Designing a minibinder for a Knr4/Smi1-like domain-containing protein

The target is a Knr4/Smi1-like domain-containing protein from Planctomycetota.

Target sequence: MYDPNFNGKRLRRPGTTDEMINKLELSLGFQFPQEFHDCYLAANGFGIDHLLLVPVEEIPSFISKTRKWISAGHKHIADRFFPFIDNEYGPTGYFLEDDGELSDYMFVAVQERYHDDPRFDPDAFMEPSARSIWSYLTC

Starting binder sequence: HSKRTAVEATLTADDPAARRLIDAASDGQVVIGYTEDGSVFFMARREGDTLTLDMAIAPDVDPADVSASDVLASYDVEEIR

Structure prediction before any mutation:
Amino acid sequence: MYDPNFNGKRLRRPGTTDEMINKLELSLGFQFPQEFHDCYLAANGFGIDHLLLVPVEEIPSFISKTRKWISAGHKHIADRFFPFIDNEYGPTGYFLEDDGELSDYMFVAVQERYHDDPRFDPDAFMEPSARSIWSYLTC
Amino acid sequence: HSKRTAVEATLTADDPAARRLIDAASDGQVVIGYTEDGSVFFMARREGDTLTLDMAIAPDVDPADVSASDVLASYDVEEIR
Repeated sequence: MYDPNFNGKRLRRPGTTDEMINKLELSLGFQFPQEFHDCYLAANGFGIDHLLLVPVEEIPSFISKTRKWISAGHKHIADRFFPFIDNEYGPTGYFLEDDGELSDYMFVAVQERYHDDPRFDPDAFMEPSARSIWSYLTC
Repeated sequence: HSKRTAVEATLTADDPAARRLIDAASDGQVVIGYTEDGSVFFMARREGDTLTLDMAIAPDVDPADVSASDVLASYDVEEIR
């Protein structure tokens, strides 16, 4: 049963452009995977059930808000996290490993599990999720 | 919680609904859509004369009742660009 409050079919926006995605990447110092490009060229934000893929022009502020609370105790985690999905448990998106490589998994920063003590294990609130946008949307 | 069922289909230009999208989309282009009642969310990629369709079907819908051709036929091709 799908959520009757879901407005995703009414919130689908036209696709963005390569130029806008490239500007986002330059501003973040991060190159999104090809699947992100393909998705956002098809629709610049959309909702499905309780999930919202954030429009390209709003992603910088979404990342900034997310990083603000994570940085209270875990700046090195915050700087490696590139969320773009507004999930009811917390922001969801790509994560960079210590070596700067993209993790095999997208991550959810589970807000209710967050603890700002820097000695607290960040694995308690950074939860691996799906390996791709499509897998995430159907999982 | 509501978990959708993932179903993949491959259609060719022999299917009239797929042909409409293949004719309108660029090679390699992805389109995203929903059926009118939101019961099927889908992503479709054109590769030459084929269309790979990934469907996320609402949990209250029997996947056996979902036709990929009918899902594609609901898509407004004027939205491509």

All structures and outcomes here are computed predictions, and none has been tested by experiment.

Step 1. With Y34E/D54N, the modelled complex seems more tightly bound. Binder Y34, on strand 2, lies against target F6, G8 and R12 and hydrogen-bonds to the backbone of G47, whereas E34 makes no lasting contact. On binder strand 4, N54 rests against target W134 just as D54 does. The contacts do not explain the gain, though a neutral amide may suit that aromatic neighbour better than a charged carboxylate. Both replacements enter the parent sequence, the best design so far, on which the next step builds.

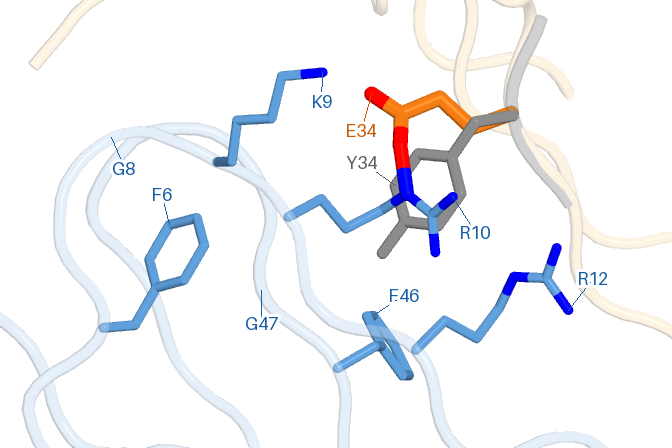
Y34E near target F6, G8, R12 and G47, with the old side chain in gray, the new one in orange and target residues in blue. Each close-up shows one of several predicted models, with close polar atoms joined by dashes; the description keeps to bonds found in a majority of the models.

Step 2. Relative to the parent sequence, E34P/R45A makes the predicted interaction much weaker. The variant has no reliable placement on the target, so only the old contacts can guide us. Alanine cannot form the salt bridge that binder R45, on strand 3, makes with target D38. Binder E34 has no stable contact to lose, but proline lacks a backbone NH and may distort strand 2. Either could be responsible, and neither is kept.

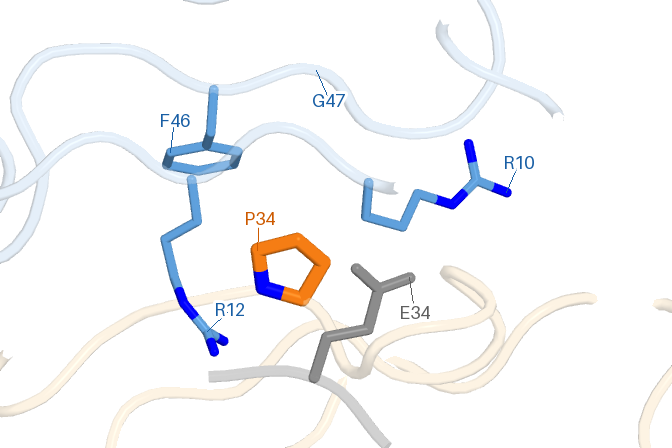
E34P, shown with target R10, R12, F46 and G47.

Step 3. For H1P/S2T/E78S, predicted binding improves over the parent sequence. At the binder's N-terminus, H1 and S2 only brush target C139 and D49, respectively. Now P1 sits against target Y136, while T2 meets L51 and L137 and hydrogen-bonds to the L137 backbone. Proline's ring and threonine's extra methyl plausibly suit these nonpolar neighbours. Binder position 78 stays off the interface, and binder E34 gains contact with target G8. All three replacements are carried forward.

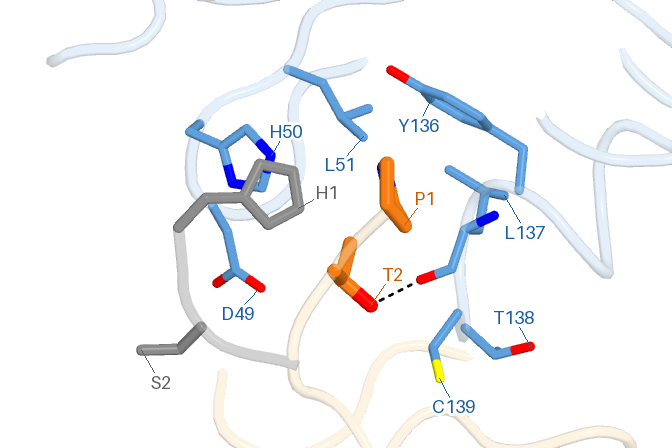
H1P and S2T near target L51, Y136, L137 and C139, with the old binder overlaid on the new pose.

Step 4. One would expect the I32V/M55W variant to bind much more weakly than the parent sequence. Binder I32, on strand 2, nestles among target C39, A42, A43 and F46 and makes a backbone hydrogen bond to R12. Valine, one carbon shorter, retains only A42, which suggests that it underfills the site. On strand 4, M55 grazes target W134, and the bulky W55 merely grazes T138. The binder shifts, with its P1 leaving target Y136 and its T2 leaving L137. The parent sequence stands.

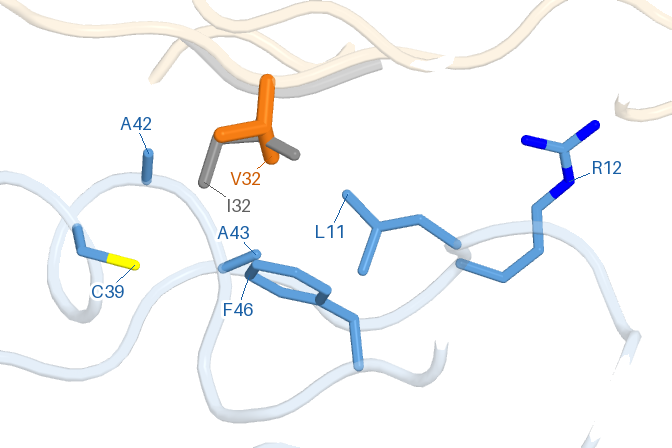
I32V among target R12, C39, A42, A43 and F46.

Step 5. With P1K/R4Q/A6H, the predicted complex seems far more loosely bound. Binder K1 loses proline's contact with target Y136. The neutral Q4 still touches target I48 but cannot keep arginine's salt bridge to D49. On strand 1, A6 lies against target T138, while the larger H6 hydrogen-bonds to the L137 backbone instead. In the shifted pose, binder E34 gains a salt bridge to target R10, but binder T2 and I32 lose their hydrogen bonds to L137 and R12. The new bonds apparently do not compensate, and the variant is dropped.

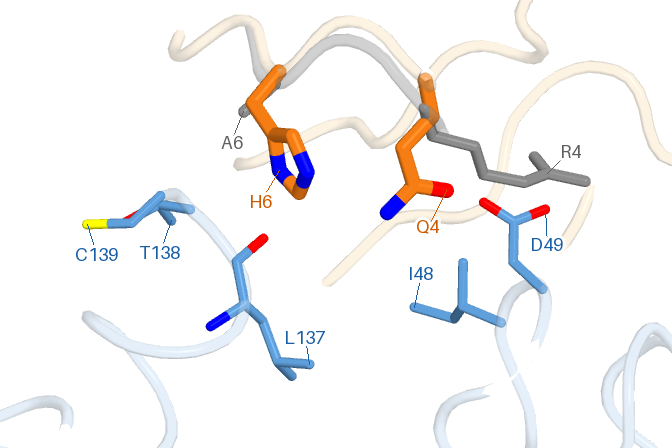
R4Q and A6H near target I48, D49, L137 and T138, with the old binder overlaid on the new pose.

Step 6. Relative to the parent sequence, P1M/E36W/F41V greatly weakens the modelled interaction. Binder F41, on strand 3, spans a hydrophobic patch formed by target F46, I48, W134 and L137, of which the smaller V41 reaches only I48. In a binder loop, W36 gives up glutamate's salt bridge to target K9, and M1 gives up proline's contact with Y136. The binder also moves. Poorer coverage of the patch is a likely cause, but all three positions lose something. None of the replacements is retained.

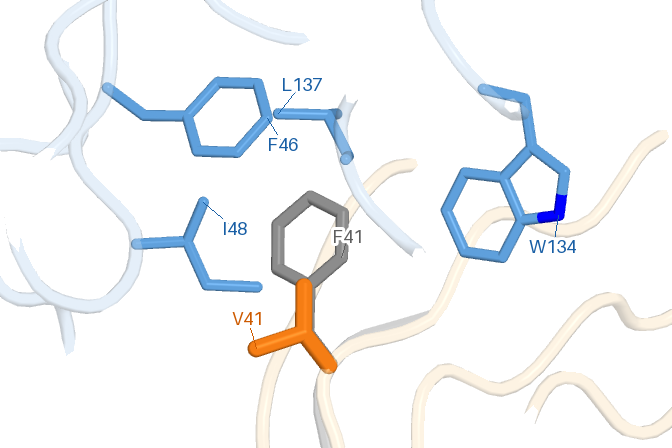
F41V beside target F46, I48, W134 and L137.

Step 7. For A6L/F41M/N54I, predicted binding deteriorates sharply. Binder M41 keeps only target F46 from the patch, and L6 exchanges alanine's contact with T138 for glancing ones with I48 and L137. Binder I54 reaches further than asparagine, adding target L137 and T138 to W134. Yet the pose changes, and binder P1 and T2 come away from target Y136 and L137. Extra hydrophobic contact on strand 4 does not seem to offset these losses, so the parent sequence is unchanged.

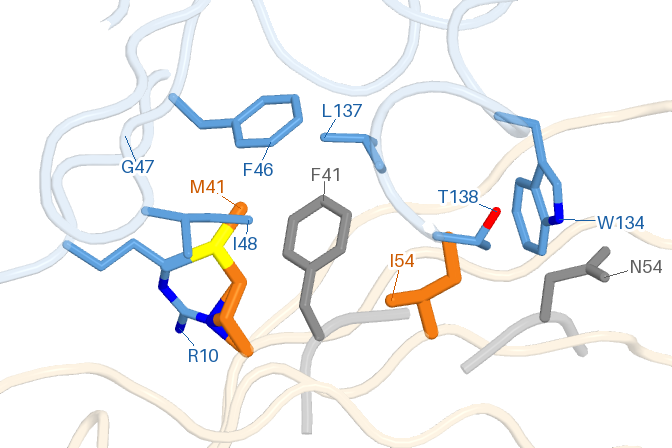
F41M and N54I with target F46, I48, W134, L137 and T138.

Step 8. The A6K/V30S/G33V variant would be expected to bind far more weakly than the parent sequence. No dependable pose emerges. In the parent sequence, binder A6 rests on target T138, V30 rests on D38, and G33 skims R12. Lysine and valine may crowd places held by very small residues, while serine removes nonpolar surface from strand 2. These explanations cannot be separated, and the variant is set aside.

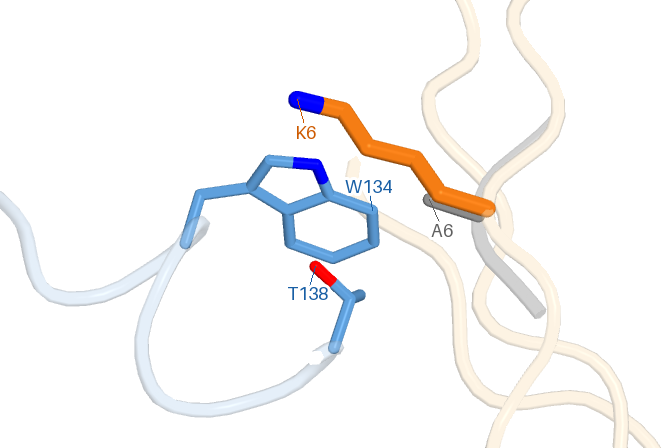
A6K near target W134 and T138, with the variant placed on the earlier design's pose.

Step 9. With D37H/F41M, the modelled complex seems much more loosely bound, and the binder's position is uncertain. Binder D37 is a loop residue without a persistent target contact, which points suspicion at position 41. Methionine is hydrophobic, but its flexible chain may be a poor substitute for a broad, rigid ring against target F46, I48, W134 and L137. An effect of H37 on its own loop remains possible. Neither replacement is kept.

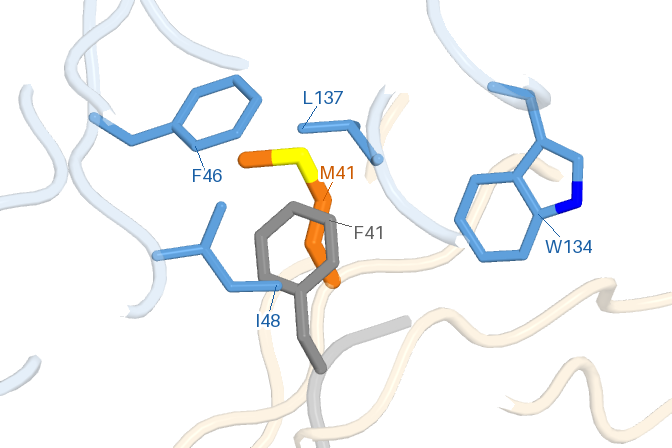
F41M near target F46, I48, W134 and L137, with the variant placed on the earlier design's pose.

Step 10. Relative to the parent sequence, E34Q/F41Q/E79L makes the predicted interaction far weaker. Binder Q41 hydrogen-bonds to the backbone of target G47 and touches I48, but this polar side chain leaves the rest of the hydrophobic patch. In the binder's C-terminal loop, L79 still meets target R12 but lacks the charge for glutamate's salt bridge. Binder position 34 trades target G8 for L11. The pose shifts, again pulling the binder's N-terminus from target Y136 and L137, and the parent sequence stays.

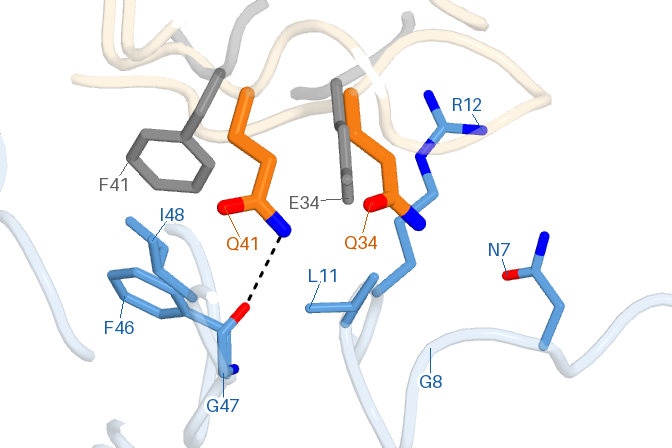
F41Q and E34Q with target G8, L11, F46, G47 and I48.

Step 11. For P1Y/G33K/R45K, computed binding falls well below that of the parent sequence. Binder K33 puts a positive charge close to target R12, where repulsion is likely. Binder K45 keeps arginine's charge, but this shorter side chain only brushes target D38, and the salt bridge is gone. Binder Y1 meets target H50 instead of Y136, and T2 loses its hold on L137. Even a conservative change like arginine to lysine can thus alter a contact, although its share of the loss is unknown. The variant is discarded.

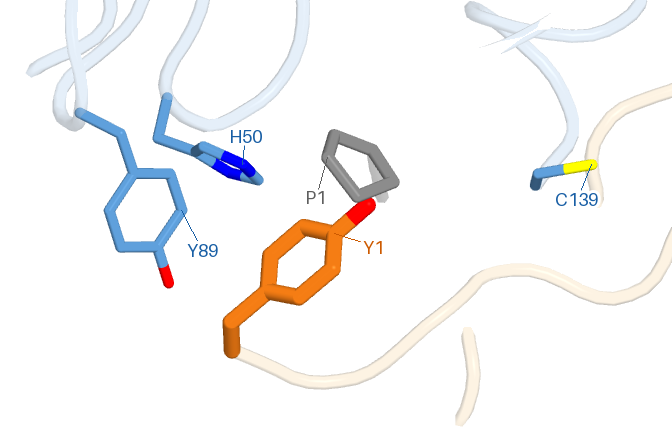
P1Y near target H50, Y89 and C139, with the old binder overlaid on the new pose.

Step 12. One would expect R4K/F41L/N54L to bind much less tightly than the parent sequence. The prediction yields no trustworthy arrangement of the two chains. Binder K4 may not reproduce arginine's pairing with target D49, and L41 offers the hydrophobic patch less surface than phenylalanine. Binder L54 puts a nonpolar side chain where asparagine meets target W134. These readings rest on the old contacts alone, and nothing is carried forward.

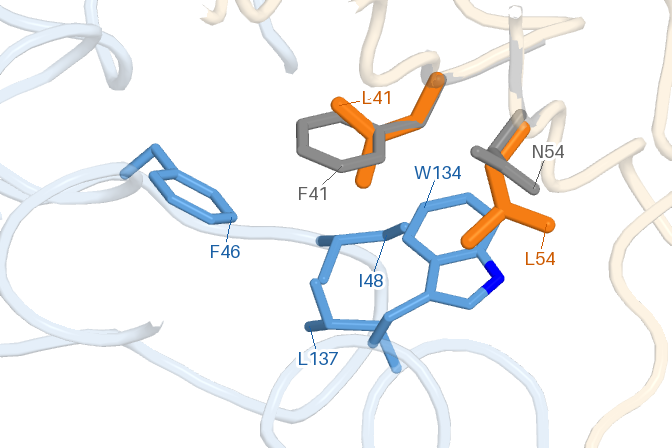
F41L and N54L near target F46, I48, W134 and L137, with the variant placed on the earlier design's pose.

Step 13. With K3G/V30L/V31I, the predicted complex seems more tightly bound. Locally, little changes: binder L30 lies against target D38 and I31 grazes A42, as the valines do, while G3 lightly touches C139 where lysine has no stable contact. Elsewhere, binder P1 gains target L51, A56 gains W134, and E36 makes a backbone hydrogen bond to K9, although T2 and F41 no longer nestle against L137. Glycine's flexibility and the larger strand 2 side chains may let the binder settle differently, but none can be credited alone. This becomes the parent sequence.

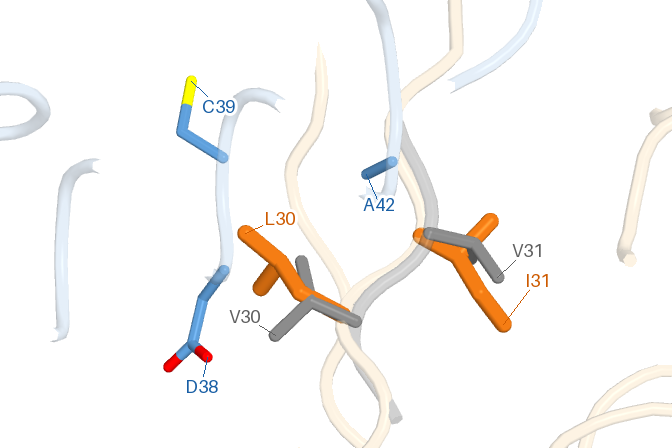
V30L and V31I beside target D38, C39 and A42.

Step 14. Relative to the new parent sequence, A6V/G33K/E36R leaves the predicted interaction much weaker, with no well-defined pose. Binder G33 lies beside target R12 and E36 bonds to K9, so both replacements would bring positive charge toward basic residues. Repulsion is a reasonable guess, in line with step 11. Binder V6 also adds branching where alanine fits against target T138. The replacements are dropped.

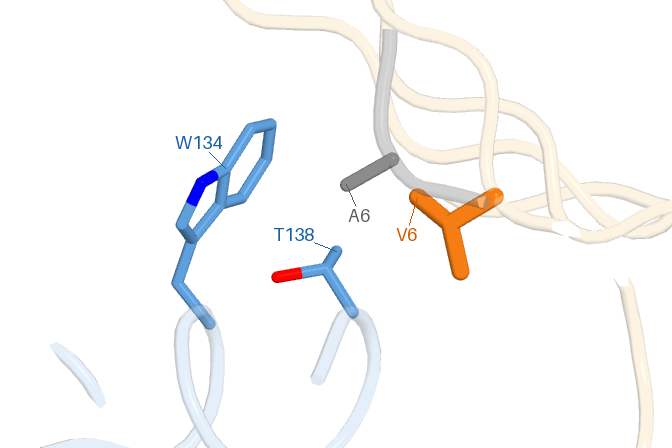
A6V next to target W134 and T138.

Step 15. For M55E/E79P/R81E, predicted binding deteriorates greatly. The clearest direct loss is binder E79's salt bridge to target R12, since P79 makes no lasting contact. Binder E55 grazes target W134 as methionine does, and position 81 stays away from the target. Binder E34 and E36 also lose contacts with target K9, and P1 leaves L51. The missing salt bridge may matter, though a new charge on strand 4 could also unsettle the binder. The parent sequence is retained.

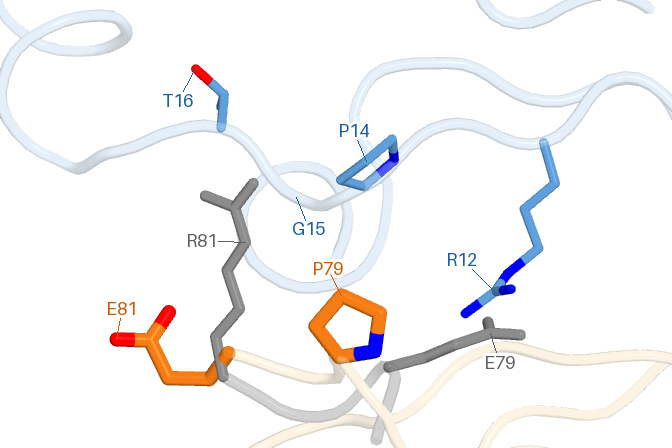
E79P and R81E with target R12, P14, G15 and T16.

Step 16. The G33H/E34Q variant is expected to bind far more weakly than the parent sequence. Binder H33 gains a hydrogen bond to target R12, which glycine only skims. Binder E34 lies against target K9 and hydrogen-bonds to its backbone, whereas Q34 bonds to the G47 backbone instead. Although binder F41 regains target L137, P1 loses H50 and C139, and T2 loses I48. Changes on strand 2 thus appear to disturb the N-terminus, perhaps outweighing the new bond. Neither replacement is kept.

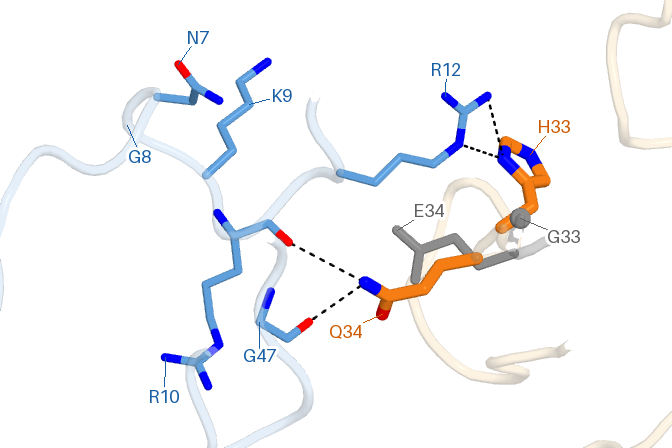
G33H and E34Q near target K9, R12 and G47.

Step 17. With R4Q/R81S, the modelled complex seems much more loosely bound. Binder R4 lies along target I48 and forms a salt bridge with D49, while Q4 exchanges both for a hydrogen bond to the L137 backbone. Binder P1 also loses target H50, L51 and Y136. Neither residue at binder position 81 holds a target contact, so R4Q is the likelier cause, though it is not tested alone. The parent sequence stands.

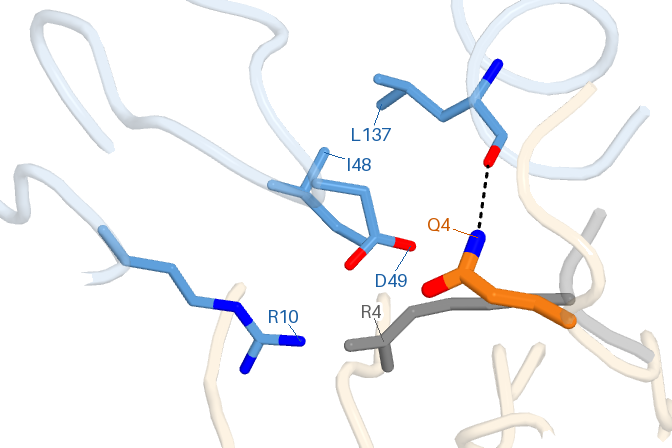
R4Q with target R10, I48, D49 and L137.

The best design overall comes from step 13 and carries H1P/S2T/K3G/V30L/V31I/Y34E/D54N/E78S. Its interface is modelled with confidence, and it is predicted to bind far better than the starting design.

Final binder sequence: PTGRTAVEATLTADDPAARRLIDAASDGQLIIGETEDGSVFFMARREGDTLTLNMAIAPDVDPADVSASDVLASYDVSEIR

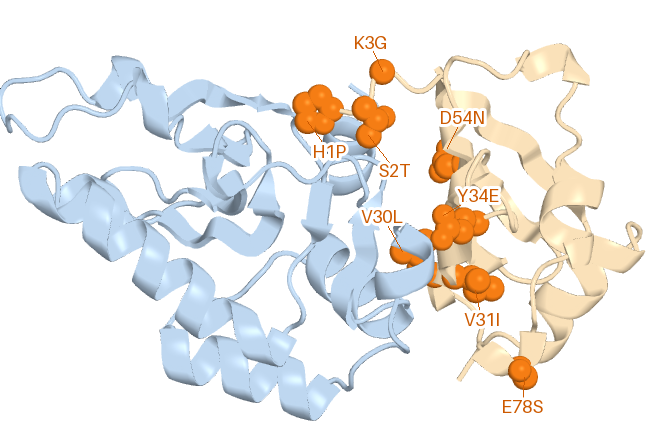
The whole final complex, with the target in pale blue, the binder in pale orange and side chains that differ from the start as orange spheres.

What does this target want from a binder? Every step combines replacements, so preferences at single positions are inferences. The predictions favor a hydrophobic centre, with an aromatic F41 on the binder against target F46, I48 and W134, and I32 filling the space among C39, A42, A43 and F46. Binder M43, N54 and A56 also cover target W134, and L30 rests on D38.

Around that centre, the predictions favor complementary charges: binder R4 with target D49, R45 with D38, and E79 with R12. Binder E34 and E36 contact target K9. At the N-terminus, compact P1 and T2 suit the surface around target L51, Y136 and C139, with T2 hydrogen-bonding to the L137 backbone. Binder A6 and G33 appear best left small.

The predictions argue against smaller or polar substitutes for binder F41, a shorter side chain at 32, proline at 34, and positive charge near target K9 or R12. They also discourage disturbing the three salt bridges, even by exchanging arginine for lysine. A new hydrogen bond is no assurance of better predicted binding when established contacts are lost elsewhere.